The target is the Pyridoxamine 5'-phosphate oxidase N-terminal domain-containing protein from Actinomycetes.

Target sequence: MSSRSPAPPPGIASGACAIKLSDSARALLARPLYAVLATTDGDGAPATSVVWYGLDGDDIVVSSQEGRLKVRNAQRRPAVSLCVYDPEDPQRYVEVRGTALVSEDEGRALAVRLAERYAGPGAGEDFLKQPPEDIRVVLRITPERVTGNAR

Starting minibinder sequence: MSDPPDEDEPDVRSVVEEVLRRARGYSDDERLRLVLELMKEGGIADSEYYDQVFAAAMHQLRARLAAE

Structure prediction before any mutation:
């Protein structure tokens, strides 16, 4: 048995692995709630915004646009946190901590899905009609830690 | 507590009223572009409120036009 100094961890923003959402967390997150997304601004300070979101398997997906602060922050420092609470029982909440990957929203598919979910039938066409130079993106958050009393 | 007035941030009502004043008879696409222009002039480019305001403005605008 060789004694081995541990190699530096592979290039790790965090040591946490991706996790599956519990049934309780998924039940709350499956609702079209308004979520607060926290990112780290360029000076290290927290920045928050209210976002629409969806689930894709165990990932949380947020629609946005190139150049927005939350997108620039997540590209620079991908560790993010997202929190929802039950508006009819606000002490009931879930916080998801994870790593955001920013990618292009091909065909604005996520923008359309979320617009129709939160704003109703037909809202997606309005996002499709936005100028083509406005590049939409997906922030895909892979959960690494879930907290809150509905977790 | 009363919220602060709409200082430099556009709200849905103000965007819709301005579109109706300037562009009631325009096409849907032309009114959509004016909504986006008014929102940019109001300075909310960096928040998710941009998407929420846009969607709500388009919904309210259609409701107002249908009521006429």

All structures and changes in binding described here were computed, not measured.

## Round 1: D46G and A57V

The mutations D46G and A57V together sharply decreased predicted affinity. The binder's loop residue Asp46 had only grazed the target's Gly67 and Arg68, and Ala57, in binder helix 3, had no consistent contact. Yet the variant could not be placed reliably on the target, which these contacts do not explain. The starting design remained the incumbent.

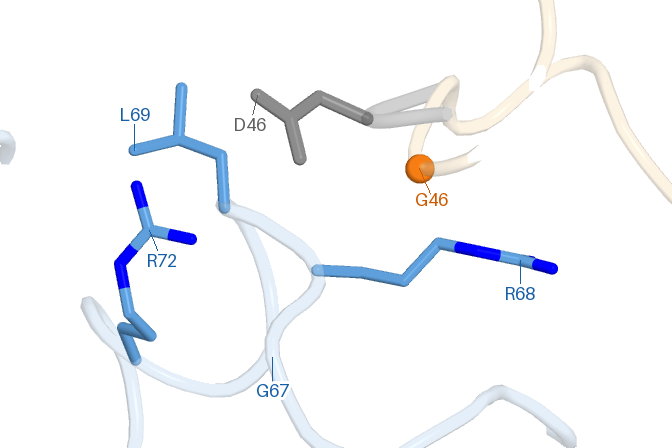
D46G overlaid on the earlier pose, with the old side chain gray, the new residue orange, and target Gly67, Arg68, Leu69 and Arg72 blue. The close-ups each come from a single predicted structure, whose polar contacts are dashed; only those that persist from model to model count as bonds in the text.

## Round 2: R62D

R62D was strongly disfavored by the calculation. Arg62, in binder helix 3, had formed a salt bridge with the target's Asp126. Reversing the charge probably turned attraction into repulsion, and no convincing complex emerged.

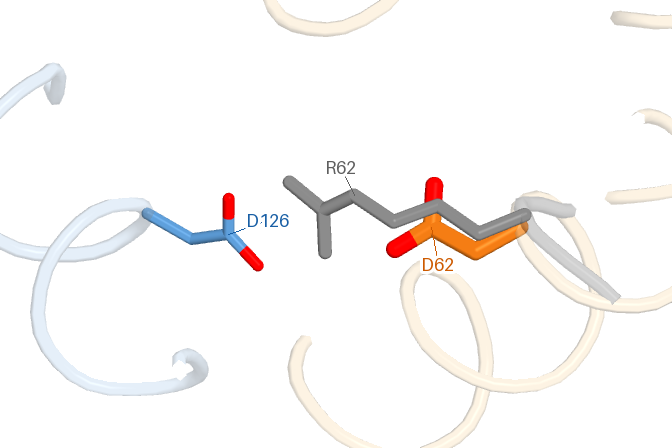
R62D overlaid on the earlier pose, with target Asp126.

## Round 3: F54E

With F54E, the modelled interface deteriorated severely. Phe54, in binder helix 3, had rested against the target's Asp126, Phe127 and Gln130, whereas the variant's placement was uncertain. Glutamate likely sacrificed aromatic packing while bringing a negative charge toward an acidic neighbor.

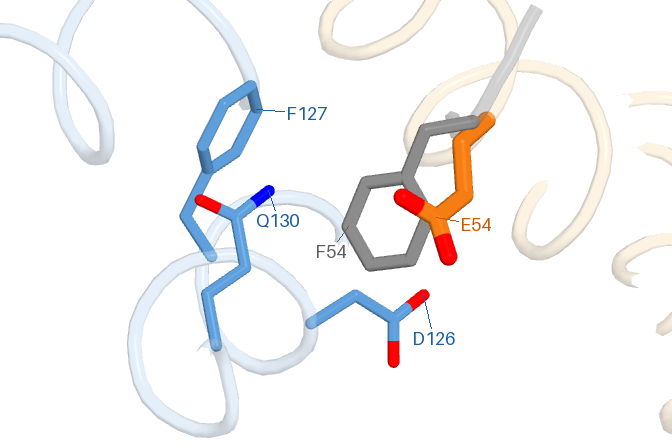
F54E with target Asp126, Phe127 and Gln130.

## Round 4: D46A

D46A came out far behind in the prediction. The binder's Asp46 had only brushed target Gly67 and Arg68, but alanine left no dependable binding mode. The aspartate may support the loop's shape or provide longer-range attraction to Arg68. Its loss could also have been enough to account for round 1.

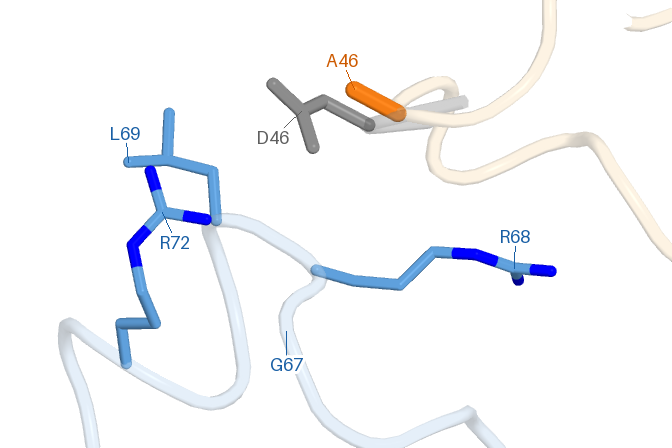
D46A overlaid on the earlier pose, near target Gly67 and Arg68.

## Round 5: D3P and Q52F

The variant carrying D3P and Q52F outperformed the incumbent in silico. Binder position 3, in a loop, made no lasting contact before or after. In helix 3, Gln52 had leaned on the target's Trp52, which the new Phe52 touched only lightly, and binder Leu36 lost contact with target Gln130.

An aromatic ring plausibly suits the neighborhood of a tryptophan, but these contacts do not explain the gain, and neither mutation can take sole credit. Both were carried forward.

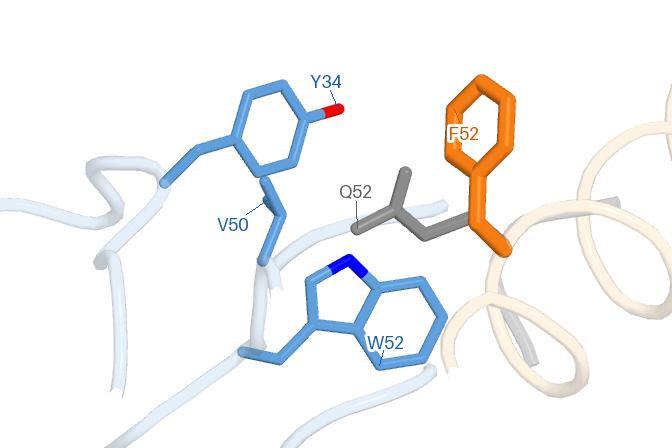
Q52F with target Tyr34, Val50 and Trp52.

## Round 6: H59A

H59A increased predicted affinity and joined the incumbent. His59, in binder helix 3, had made only glancing contact with the target's Ala119, and alanine made no steady contact. With no new interaction to point to, the benefit may reflect alanine's preference for helices or the removal of an unproductive polar group.

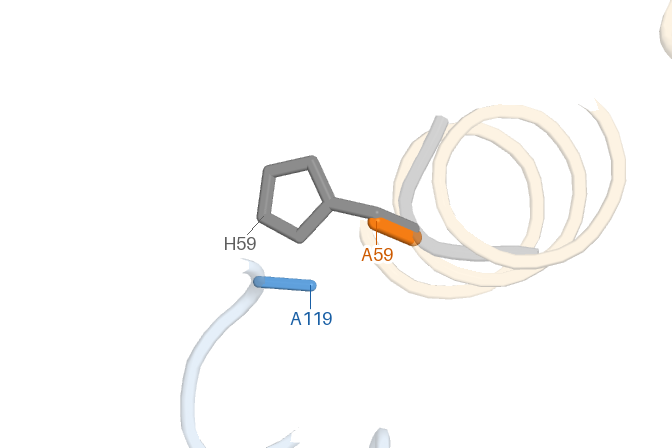
H59A with target Ala119.

## Round 7: F52P

F52P underperformed badly in silico. In the incumbent's model, binder Phe52 now lay against Val50, Val51 and Trp52 on a target strand. With proline, no trustworthy arrangement was found. Proline lacks both the aromatic ring and the backbone hydrogen-bond donor, so it probably gave up this hydrophobic contact and may have distorted helix 3.

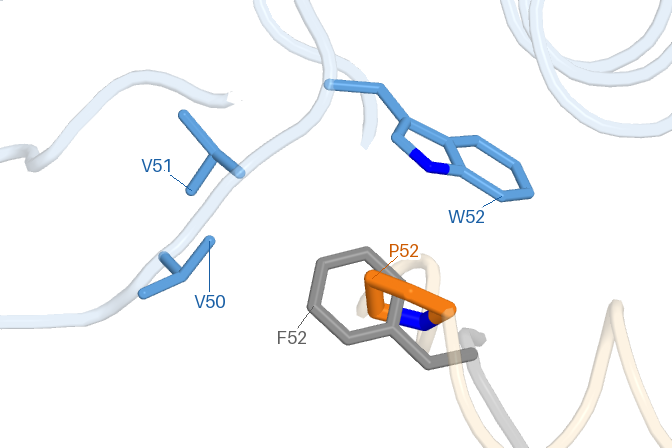
F52P overlaid on the earlier pose, with target Val50, Val51 and Trp52.

## Round 8: D51V

Predicted affinity decreased steeply with D51V. Asp51, in binder helix 3, had made a salt bridge with the target's Arg136 and sat against its Phe127. The variant had no well-defined position on the target. Valine might suit a nearby phenylalanine, but it cannot pair with arginine, which suggests that the charge mattered.

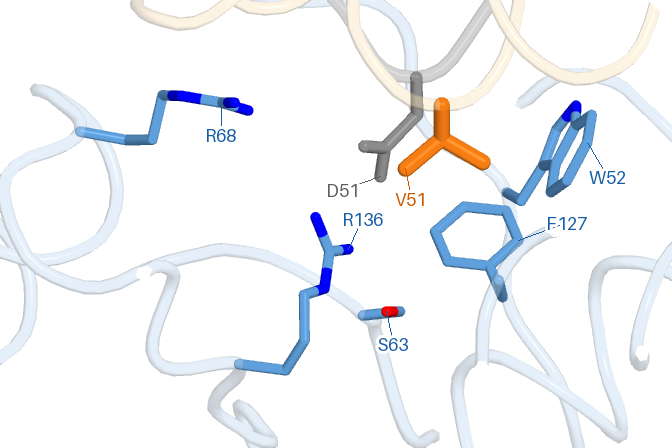
D51V with target Arg68, Phe127 and Arg136.

## Round 9: Y50A

The calculation favored Y50A, and it was carried forward. Tyr50, in binder helix 3, had lain against the target's Arg68 and hydrogen-bonded to its Gln130. Alanine kept only a faint touch on Arg68, while binder Leu36 regained its contact with Gln130. Removing the bulky ring may have let neighboring residues settle better. A side chain that makes a hydrogen bond is not necessarily a net benefit.

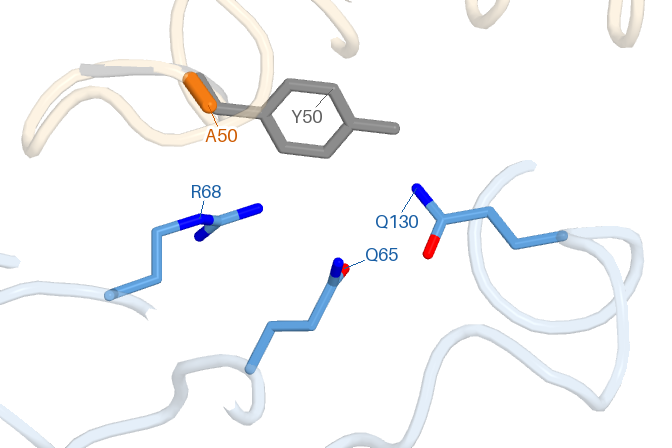
Y50A with target Gln65, Arg68 and Gln130.

## Round 10: D29W

D29W made the modelled interface deteriorate greatly. Asp29, in binder helix 2, had formed a salt bridge with the target's Lys129, whereas tryptophan found no steady partner. The binder shifted, separating its Leu32 from target Asp126 and its Leu36 from target Gln130, and breaking the backbone hydrogen bond from its Ala45 to target Arg68. The salt bridge may therefore help hold the whole binder in register.

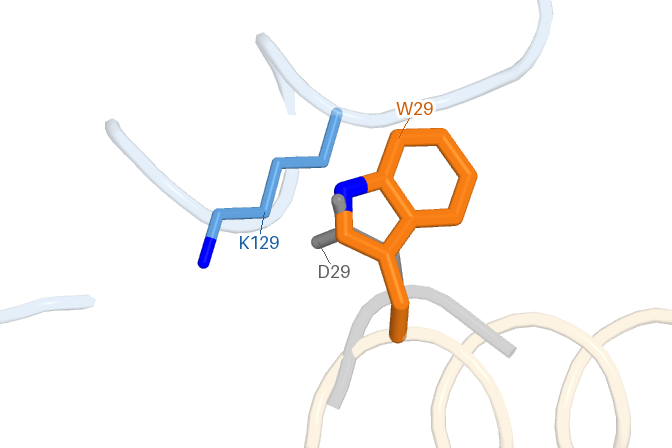
D29W with target Lys129.

## Round 11: E48F and F54V

Together, E48F and F54V fell far behind in the prediction. The binder's loop residue Glu48 had nestled against target Ser49, Leu69 and Lys70, hydrogen-bonding to the backbone of Leu69 and Lys70 and pairing with the lysine's charge. Phenylalanine merely skimmed target Ser49, Val50 and Lys70.

Binder Val54 kept contact with target Phe127 but no longer reached Asp126 or Gln130, and binder Phe52 came away from its strand. Both mutations removed interactions, so their shares of the loss cannot be separated.

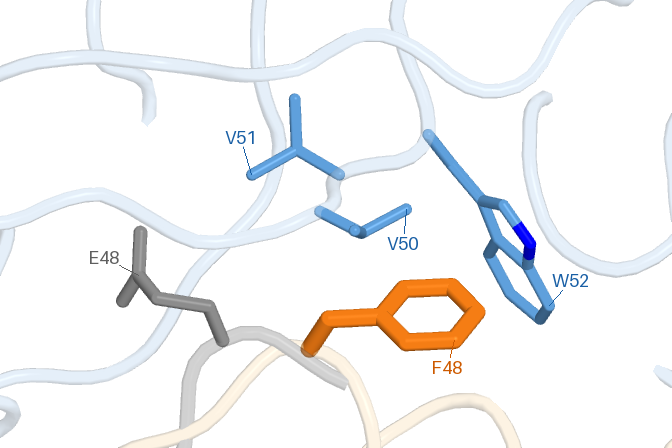
E48F with target Val50, Val51 and Trp52, the old binder overlaid on the new pose.

## Round 12: D46G and F52Q

The combination of D46G and F52Q was heavily disfavored by the calculation. Binder Asp46 had lightly touched target Arg68, and binder Phe52 had covered target Val50, Val51 and Trp52. The variant yielded no credible complex. Glutamine at 52 had been accommodated in the starting design, whereas D46A alone had been very costly, so the loss of Asp46 is the stronger suspect, though both may have contributed.

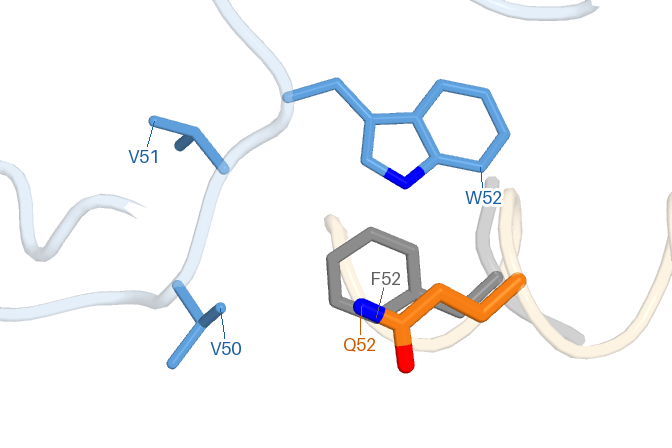
F52Q overlaid on the earlier pose, with target Val50, Val51 and Trp52.

## Round 13: D29Y and M58F

D29Y with M58F underperformed by a wide margin in silico. Binder Asp29 had paired with target Lys129, and Met58, in binder helix 3, had rested on target Asp126. The variant's placement was too uncertain to assign contacts. Losing the salt bridge is a plausible cause, as in round 10, but a rigid ring at 58 may also have fitted poorly.

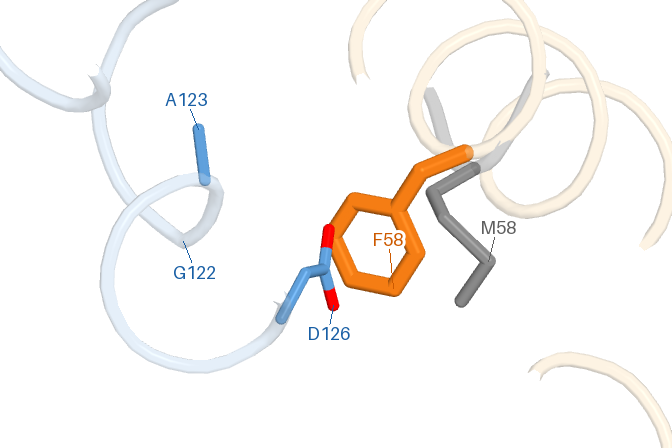
M58F overlaid on the earlier pose, with target Gly122, Ala123 and Asp126.

## Round 14: E48L

E48L brought a large decrease in predicted affinity. Binder Glu48's polar bonds to target Leu69 and Lys70 gave way to a slight contact with target Val50. The binder moved, and its Asp29, Leu36 and Ala45 lost their respective links to target Lys129, Gln130 and Arg68. Leucine's side chain cannot hydrogen-bond, so the loop presumably lost its anchor.

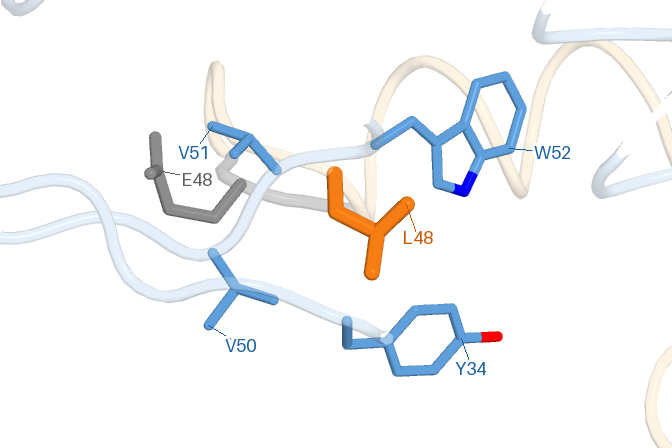
E48L with target Tyr34, Val50, Val51 and Trp52, the old binder overlaid on the new pose.

## Round 15: D46E

D46E left predicted affinity essentially unchanged, and the incumbent kept Asp46. Glutamate, like aspartate, only grazed the target's Arg68. Since a longer acid was tolerated and alanine was not, negative charge seems more important at this binder position than exact shape.

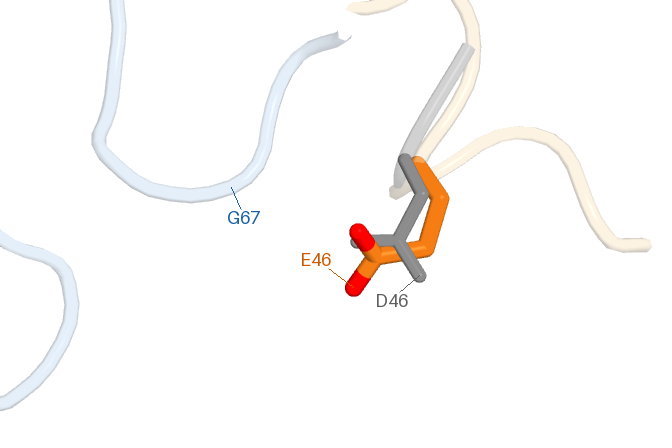
D46E with target Gly67.

## Round 16: E48Q

The modelled interface deteriorated sharply with E48Q. Binder Gln48 still lay against target Ser49 but lost glutamate's interactions with Leu69 and Lys70, and the salt bridge from binder Asp29 to target Lys129 also disappeared. Glutamine is nearly the same size as glutamate but neutral, so the comparison points to the charged carboxylate as the important feature.

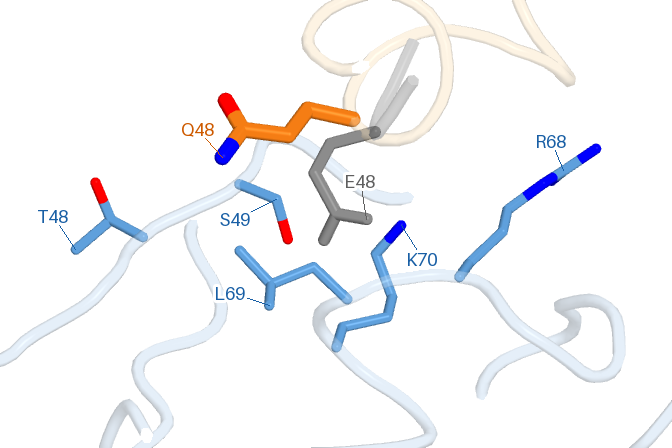
E48Q with target Ser49, Leu69 and Lys70.

## Round 17: E48I

E48I came out far behind the incumbent in the prediction. Isoleucine settled against target Val50 and Val51, in place of glutamate's network around target Lys70. Binder Asp29, Leu36 and Ala45 lost the same links as in round 14. New hydrophobic contact apparently could not make up for the polar anchor.

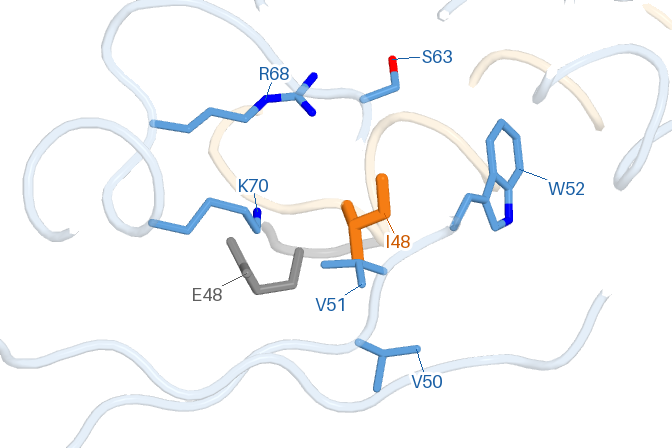
E48I with target Val50, Val51 and Lys70, the old binder overlaid on the new pose.

## Round 18: M58R

The calculation strongly disfavored M58R. Where binder Met58 had simply rested on target Asp126, arginine added a salt bridge to it, contact with target Ala123 and a hydrogen bond to the backbone of target Pro121. Binder Tyr49 and Phe52 also gained contacts with target Val50 and Tyr34, respectively.

However, binder Asp29 now sat close to the like-charged target Asp126, and binder Leu32, Leu36 and Ala45 lost their respective links to target Lys129, Pro131 and Arg68. These wider costs seem to have outweighed the gains.

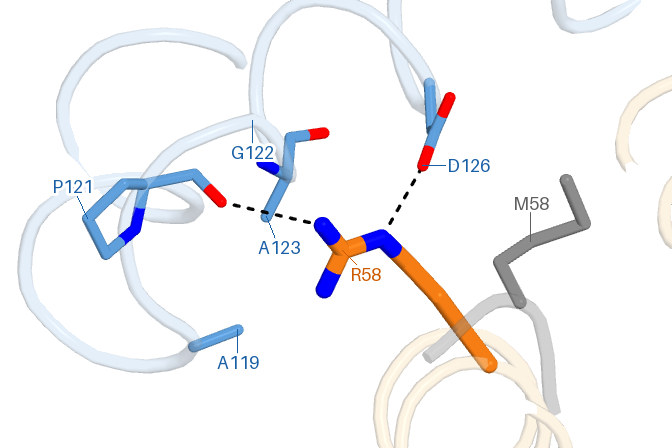
M58R with target Pro121, Ala123 and Asp126.

## The best design and what the predictions favor

The best design was the incumbent from round 9, carrying D3P, Y50A, Q52F and H59A. It far outperformed the starting design in silico, and its interface was predicted with confidence.

Final sequence: MSPPPDEDEPDVRSVVEEVLRRARGYSDDERLRLVLELMKEGGIADSEYADFVFAAAMAQLRARLAAE

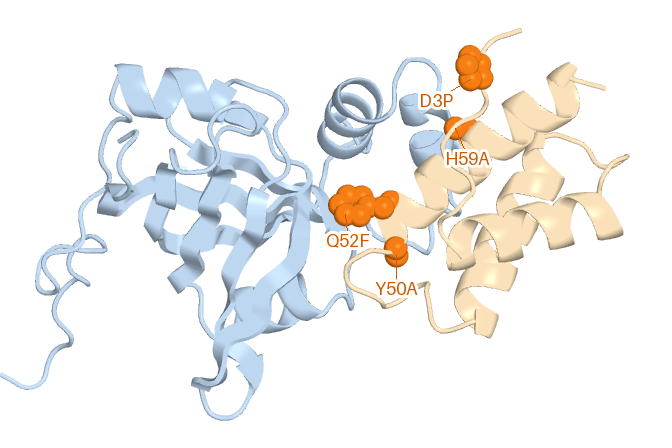
The final complex, with the target pale blue, the binder pale orange and side chains that differ from the start as orange spheres.

The predictions favor a binder that complements this target's charges. Binder Glu48 engaged target Lys70 and the adjoining backbone, and no replacement tried could stand in for it. The models also favor Asp29 facing target Lys129, Asp51 facing target Arg68 and Arg136, and Arg62 facing target Asp126. An acid is preferred at binder position 46, beside the backbone hydrogen bond from Ala45 to target Arg68.

Alongside these pairs, the predictions favor nonpolar packing: binder Phe54 against target Phe127 and its neighbors, and binder Leu32, Leu36 and Met58 along the target's Asp126 to Pro131 stretch. Binder Phe52 and Ala55 met target Trp52, although the gain from Q52F was never separated from D3P. At binder positions 50 and 59, alanine is preferred to the original rings.

The models argue against neutralizing or reversing the paired charges, putting proline at binder position 52, or introducing glutamate at 54 or arginine at 58. They also disfavor added local contacts that come at the expense of the rest of the interface.